Interviewer: A small bacterial cold-shock protein exposes aromatic rings among charged and polar side chains, so an antibody has to cover the rings without leaving buried polar groups unpaired.

The target sequence is: MPTGTVKWFNPEKGYGAINPDDGSAEVFVHHTSISASGFRNLDEGQAVEYDVTDGPKGPQAENVTSA

The starting antibody Fv is: VH: EVQLVESGGGLVQPGGSLRLSCATSGYTLNKGSMHWMRQAPGKGLEWVAGINLRRGSTSYADSVKGRFTISVDKSKNTLYLQMNSLRAEDTAVYYCARLYDDDDDYFGHGLDVWGQGTLVTVSS VL: DIQMTQSPSSLSASVGDRVTITCRASQDIDKVLNWYQQKPGKAPKLLIYYASTLQSGVPSRFSGSGSGTDYTLTISSLQPEDFATYYCQQNLKYPLTFGAGTKVEIK

The predicted pose of the binder on its target:
Amino acid sequence: MPTGTVKWFNPEKGYGAINPDDGSAEVFVHHTSISASGFRNLDEGQAVEYDVTDGPKGPQAENVTSA
Amino acid sequence: EVQLVESGGGLVQPGGSLRLSCATSGYTLNKGSMHWMRQAPGKGLEWVAGINLRRGSTSYADSVKGRFTISVDKSKNTLYLQMNSLRAEDTAVYYCARLYDDDDDYFGHGLDVWGQGTLVTVSS
Amino acid sequence: DIQMTQSPSSLSASVGDRVTITCRASQDIDKVLNWYQQKPGKAPKLLIYYASTLQSGVPSRFSGSGSGTDYTLTISSLQPEDFATYYCQQNLKYPLTFGAGTKVEIK
């Protein structure tokens, strides 16, 4: 499962970006993709696990959980 | 004024190929994304493919994946859809459209400019 | 994939009527939803984006609302030029998906 760190997250707008650990391009994360069993928002620098899919704005995270 | 004009539709036999063009004017193909939608006669709208104009990344509906290829030639301001291994169920009017992306609004706008459409008929 | 369920499939109304069309997403799309109008033989036209923001040049009788999974398009006073088919569309995730459409007919 891909891993990375949260680059930024805007809790008012409900989205942010993840820096992948493998150095690939940053991945968009929307709060609706954060696992119901995990945090509903994310903190800058937080370690996460996620799946990557294609989204309208580029790579997009799914099933985001704390690592 | 942004304008999109599709061309290249026509009658083709099953298993055949066709390339659609979407000529753009009044819009630099460097921001946002471009998309192909289709509409079978008497039916609703279906998204077919999209291309991110900055990254060049592409995505396809499952029904066309492996058969259709979306591409852009920025020097000609033209979006393309290469359609191979055509089937009867691909018969539709095909539209190109722009998904405008504002730097201040990450989700941007909807599909704000559409072409007039070009008809593809796949029949023996 | 995010499925968009649109209702009703058709309706009949008179000029001056208030018309409401609903759209439900199979999962939370957080207002990343657009509305389009399509007249016979014509391309769709964007009316509303991000659930409630009116596209430039669209008459103010059109409005959108909703959040989460449930969204509505309202025409406050139906005009003759509003007889058309209306589609909702989510723009959060690929594949982009449309509702099946609502045909608005003159009574």

How should we read changes to it?

Designer: Computation alone judges whether a change strengthens, weakens or preserves binding, and the structures too are modelled, not measured. HC and LC mark the antibody's heavy and light chains, each numbered sequentially. Every step is compared with the parent sequence, the best design so far.

Interviewer: Is HC Arg55→Ala/HC Asp104→Tyr/LC Tyr94→Gln likely to hurt the interaction?

Designer: Yes, it is predicted to hurt. These changes lie in CDR-H2, CDR-H3 and CDR-L3, respectively. Neither the starting antibody nor the variant has a reliable placement on the target, so contacts cannot explain the loss, and no single change can be blamed.

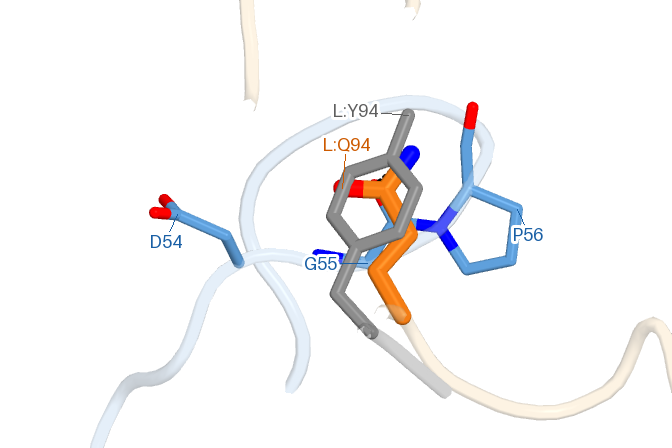
LC Tyr94→Gln with target Asp54, Gly55 and Pro56, showing the old side chain in gray, the new in orange and the target residues in blue. Each close-up shows one of several predicted models, with close polar atoms joined by dashes; the discussion ignores those that don't recur across predictions.

Interviewer: LC Leu92→Thr would impair recognition of the target. True?

Designer: True, according to the prediction. A hydrophobic CDR-L3 side chain becomes smaller and more polar. Losing nonpolar surface may matter, but the binding geometry remains uncertain.

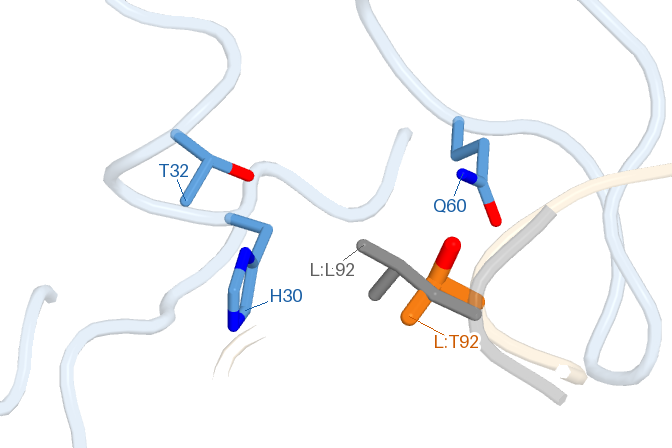
LC Leu92→Thr with target His30, Thr32 and Gln60.

Interviewer: Would LC Asp30→Tyr bind better or worse than the parent sequence?

Designer: Worse, as modelled. This replaces a small acid in CDR-L1 with a large aromatic ring. Without a dependable structure, I cannot separate the effects of charge and size.

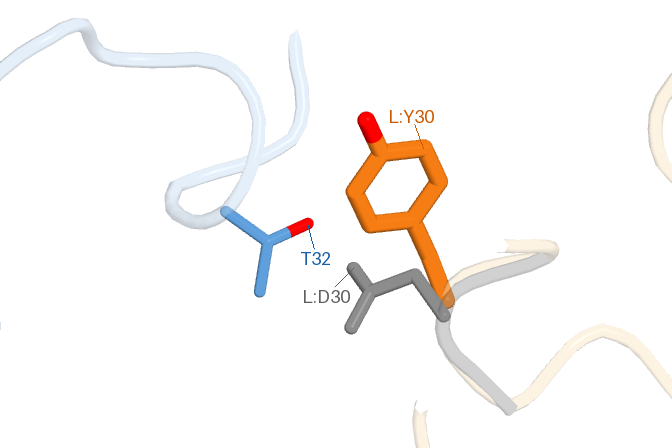
LC Asp30→Tyr with target Thr32, the old binder overlaid on the new pose.

Interviewer: Is HC Ser59→Lys likely to weaken binding?

Designer: Yes, weaker binding is expected. A short hydroxyl side chain in CDR-H2 becomes long and positive, though there are no trustworthy contacts to explain the cost.

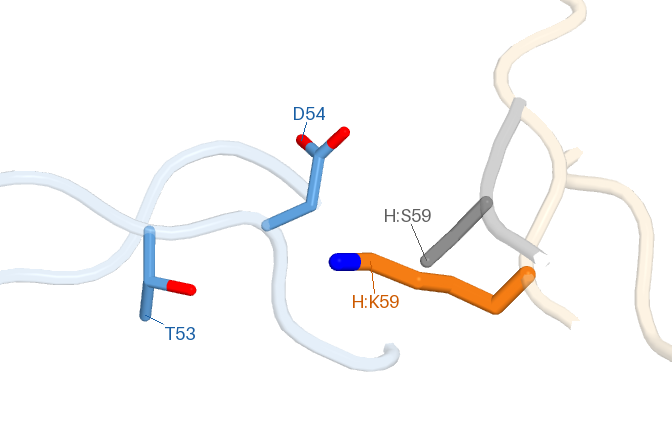
HC Ser59→Lys with target Thr53 and Asp54.

Interviewer: Is it true that LC Lys93→Tyr would impair recognition?

Designer: No, predicted recognition holds steady. Trading this CDR-L3 charge for a ring leaves the placement unresolved, and the starting antibody remains the parent sequence.

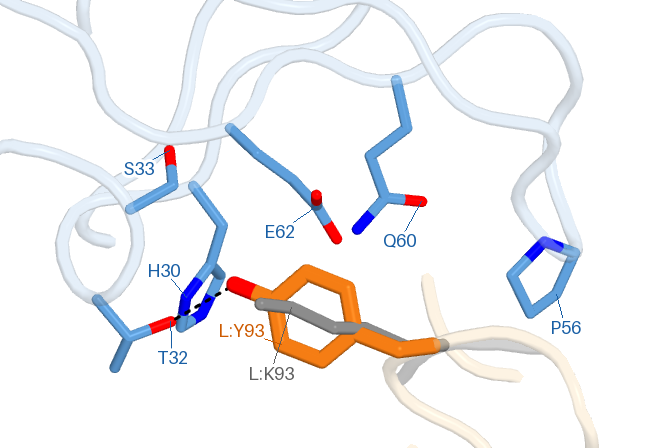
LC Lys93→Tyr with target residues including His30, Gln60 and Glu62.

Interviewer: Would the LC Asn91→Trp variant bind better or worse?

Designer: Better, by the prediction, and the change is carried forward. The antibody now takes a well-defined position, with this CDR-L3 tryptophan against target Pro56 and Lys57. Its broad indole plausibly offers the proline ring and the lysine's hydrocarbon stem a surface that asparagine cannot.

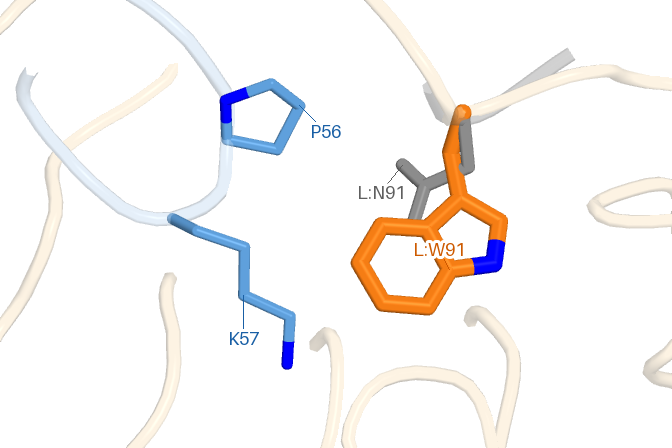
LC Asn91→Trp with target Pro56 and Lys57.

Interviewer: Is HC Tyr106→Phe likely to hurt?

Designer: No, the modelled interaction stays about the same. This CDR-H3 tyrosine lies against target Trp8, Tyr15, Phe28 and Lys57, and its backbone hydrogen-bonds to that lysine. Phenylalanine keeps everything except the contact with target Trp8, suggesting that the ring matters more than the hydroxyl. The parent sequence keeps tyrosine.

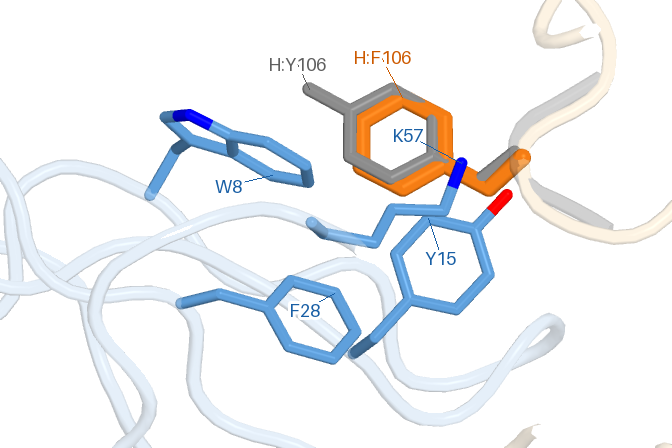
HC Tyr106→Phe with target Trp8, Tyr15, Phe28 and Lys57.

Interviewer: HC Ser57→Gln would impair recognition. True?

Designer: Not true; computed recognition is about level. The CDR-H2 serine only grazes target Gly58, whereas glutamine rests against it and hydrogen-bonds to target Asp54. However, HC Asn52 loses its hydrogen bond to the backbone of target Pro56, and HC Arg55 leaves target Pro59. Gains and losses may cancel, and serine stays.

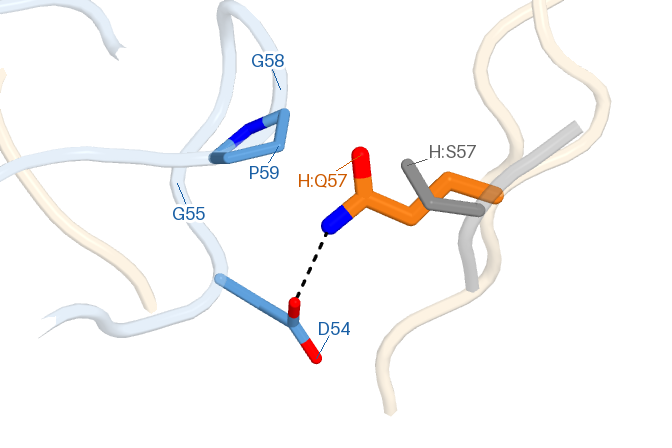
HC Ser57→Gln with target Asp54, Gly55, Gly58 and Pro59.

Interviewer: Would HC Arg55→Ser bind better or worse?

Designer: Neither; predicted binding is similar. Arginine in CDR-H2 leans on target Pro59, while serine finds no lasting partner. That contact therefore seems dispensable, although the change is not adopted.

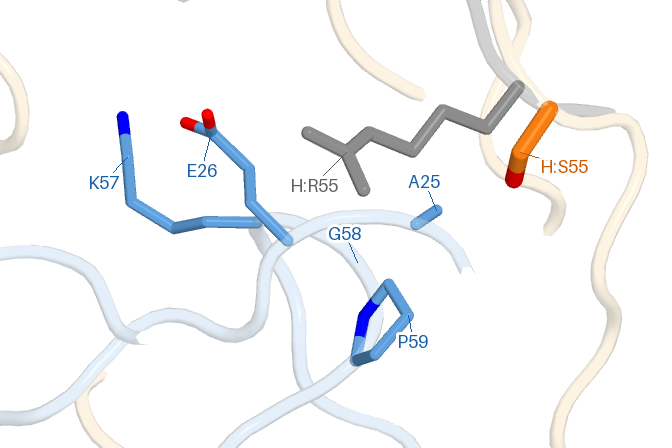
HC Arg55→Ser with target residues including Glu26, Gly58 and Pro59.

Interviewer: Is HC Asp101→Arg likely to damage the interaction?

Designer: Yes, that is the prediction. The CDR-H3 aspartate forms a salt bridge with target Lys57, and with arginine the complex is no longer well defined. Putting a positive charge near that lysine is the likely problem.

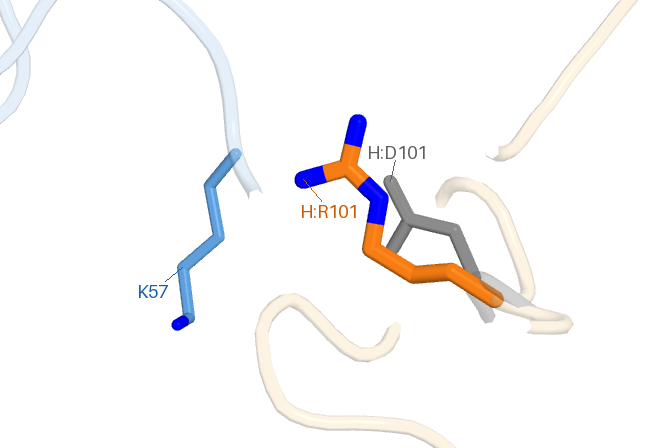
HC Asp101→Arg with target Lys57.

Interviewer: Is it fair to say LC Leu96→Val would impair recognition?

Designer: Yes, recognition is expected to suffer. This CDR-L3 leucine only brushes target Pro56, yet shortening it leaves no reliable binding geometry. So light a contact hardly explains the loss; leucine may also support the neighbouring loops.

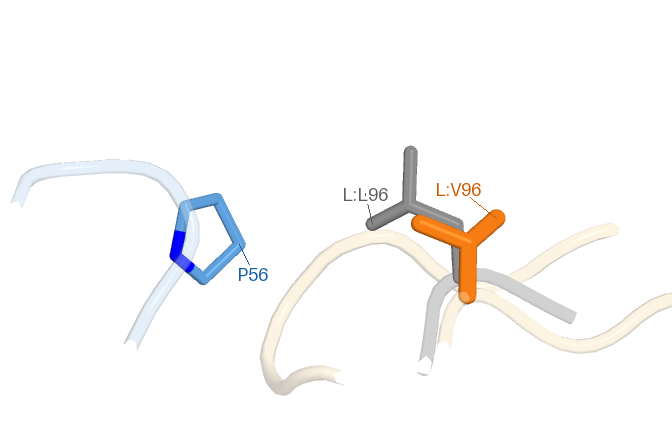
LC Leu96→Val with target Pro56.

Interviewer: Would LC Asp30→Thr bind better or worse than the parent sequence?

Designer: Far better, as predicted, and it becomes the new parent sequence. Aspartate touches and hydrogen-bonds to target His30 and His31. Threonine keeps only the first histidine, while LC Asp28 takes over the second and LC Tyr50 gains a hydrogen bond to target Tyr15.

Some contacts go: HC Asn52 with the backbone of target Pro56, HC Phe107 with target His30, and LC Asp28 with target Thr32. My inference is that a small, neutral hydrogen-bonding residue lets CDR-L1 settle more favorably, which the bulky tyrosine tried earlier may not allow.

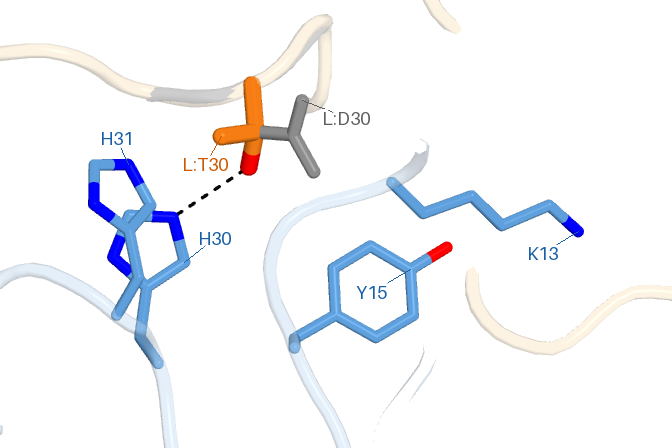
LC Asp30→Thr with target Lys13, Tyr15, His30 and His31, the old binder overlaid on the new pose.

Interviewer: Is HC Ser33→Phe/HC Asp101→Glu/HC Tyr106→Leu likely to hurt?

Designer: Yes, the predicted loss is large. In CDR-H1, phenylalanine presses against target Pro56 and Lys57, where serine only skims the proline. But HC Glu101 lacks the salt bridge to target Lys57. HC Leu106 loses both the backbone hydrogen bond to that lysine and the contact with target Trp8, while keeping the other packing. This step alone cannot apportion the blame.

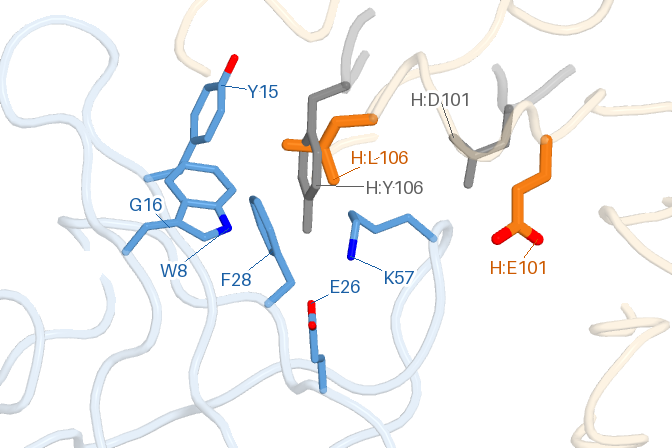
HC Tyr106→Leu/HC Asp101→Glu with target residues including Trp8, Tyr15, Phe28 and Lys57.

Interviewer: LC Leu92→Phe would impair recognition. True?

Designer: True, and severely in the prediction. Leucine fits against target Phe28 and His30, whereas phenylalanine leaves the antibody without a convincing placement. Since threonine also fares worse here, the site seems to favor a medium-sized aliphatic side chain over either a small polar one or a rigid ring.

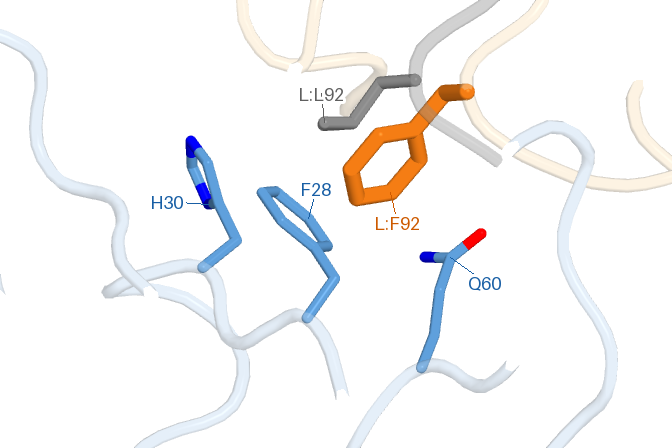
LC Leu92→Phe with target Phe28, His30 and Gln60.

Interviewer: Would HC Asp101→Glu alone bind better or worse?

Designer: Neither; computed binding is about the same, and aspartate stays. Both acids form the salt bridge with target Lys57, so charge appears more important than length. The large loss from the earlier combination containing this glutamate therefore probably involves HC Phe33, HC Leu106 or an interplay among the changes.

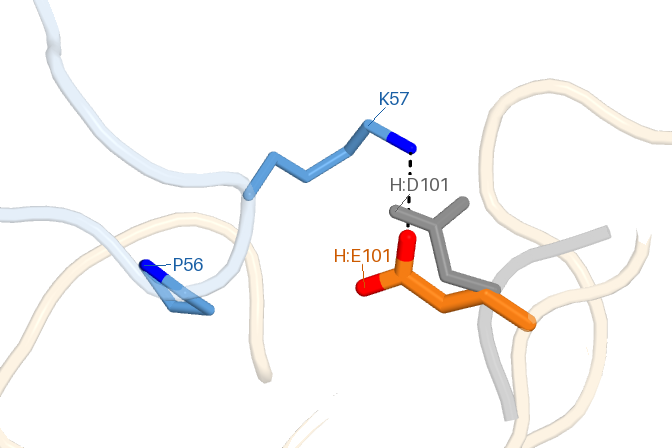
HC Asp101→Glu with target Pro56 and Lys57.

Interviewer: Is LC Thr30→Arg likely to weaken the interaction?

Designer: Yes, it is predicted to weaken it greatly. Arginine gives up target His30, reaching instead to target Thr32 and Ser33, with a hydrogen bond to the former and a salt bridge to target Glu62. The antibody shifts, and HC His35, Asn52 and Leu99 gain contacts with target Pro56.

Meanwhile, HC Tyr106 loses target Trp8 and Phe28, and HC Phe107 loses target Tyr15. A new salt bridge apparently cannot pay for disrupting the aromatic packing.

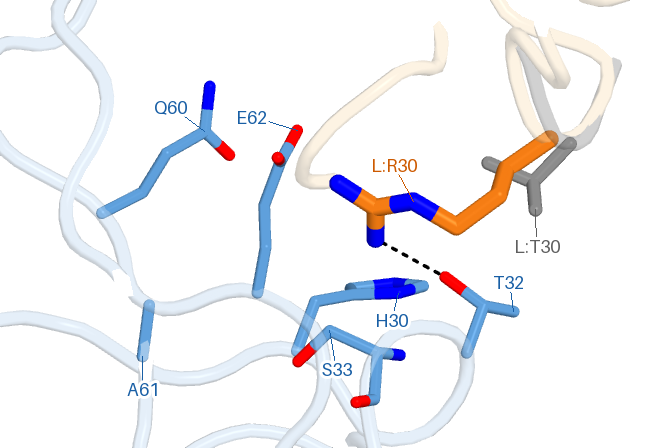
LC Thr30→Arg with target residues including His30, Thr32, Ser33 and Glu62, the old binder overlaid on the new pose.

Interviewer: HC Tyr100→Asp/HC Asp105→Gln/LC Gln27→Thr would impair recognition. True?

Designer: Not true; predicted recognition improves, and all three are kept. In CDR-H3, HC position 100 has no persistent target contact before or after, while HC Gln105 newly grazes target Lys13 and Tyr15. In CDR-L1, either residue at LC position 27 just brushes target Thr32.

Elsewhere, HC Ser59 gains a hydrogen bond to target Asp54, and LC Thr30 meets target Tyr15. HC Asp101 trades its salt bridge with target Lys57 for a backbone hydrogen bond, and LC Trp91 loses its packing against target Pro56 and Lys57. These mixed shifts do not clearly explain the gain, and no one change can take credit.

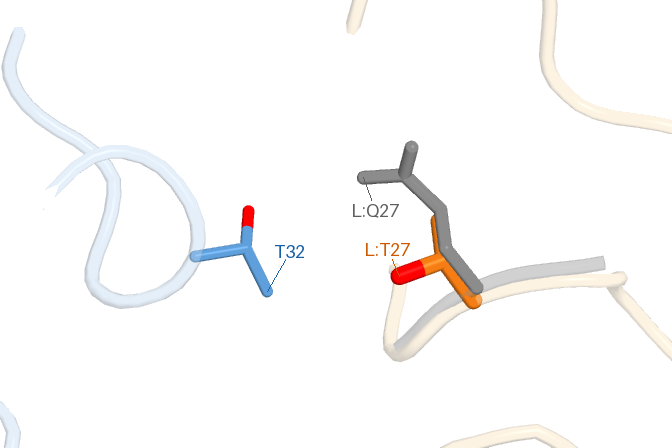
LC Gln27→Thr with target Thr32.

Interviewer: Which design comes out best overall?

Designer: The one carrying HC Tyr100→Asp/HC Asp105→Gln/LC Gln27→Thr/LC Asp30→Thr/LC Asn91→Trp. It is predicted to bind far better than the starting antibody, and its interface is modelled with confidence.

Its sequence is: VH: EVQLVESGGGLVQPGGSLRLSCATSGYTLNKGSMHWMRQAPGKGLEWVAGINLRRGSTSYADSVKGRFTISVDKSKNTLYLQMNSLRAEDTAVYYCARLDDDDDQYFGHGLDVWGQGTLVTVSS VL: DIQMTQSPSSLSASVGDRVTITCRASTDITKVLNWYQQKPGKAPKLLIYYASTLQSGVPSRFSGSGSGTDYTLTISSLQPEDFATYYCQQWLKYPLTFGAGTKVEIK

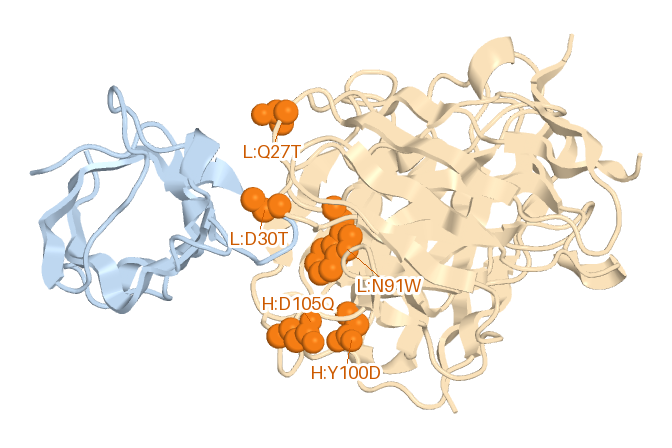
The whole final complex, with the target in pale blue, the binder in pale orange and side chains that differ from the start as orange spheres.

Interviewer: What does this target want from a binder?

Designer: The predictions favor aromatic rings at HC positions 106 and 107, covering target Tyr15, Phe28 and Lys57, with either tyrosine or phenylalanine serving at the first. They favor leucine at LC position 92 against target Phe28 and His30, and a small, neutral threonine at LC position 30 to hydrogen-bond with that histidine. An acid suits HC position 101, and tryptophan improves on asparagine at LC position 91, although neither the salt bridge nor the tryptophan's packing survives in the final model.

Around that core, HC Ser57 and Ser59 hydrogen-bond to target Asp54, LC Asp28 to target His31, and LC Tyr50 to target Tyr15, while LC Tyr94 covers target Asp54 through Pro56. HC Arg55 on target Pro59 and LC Lys93 paired with target Glu62 look less essential, since each tolerates a replacement in an earlier parent sequence.

The predictions disfavor positive side chains at HC positions 59 and 101, bulky ones at LC position 30, threonine or phenylalanine at LC position 92, and shortening LC Leu96. They also argue against gaining polar contacts at the expense of packing on the target's aromatic rings.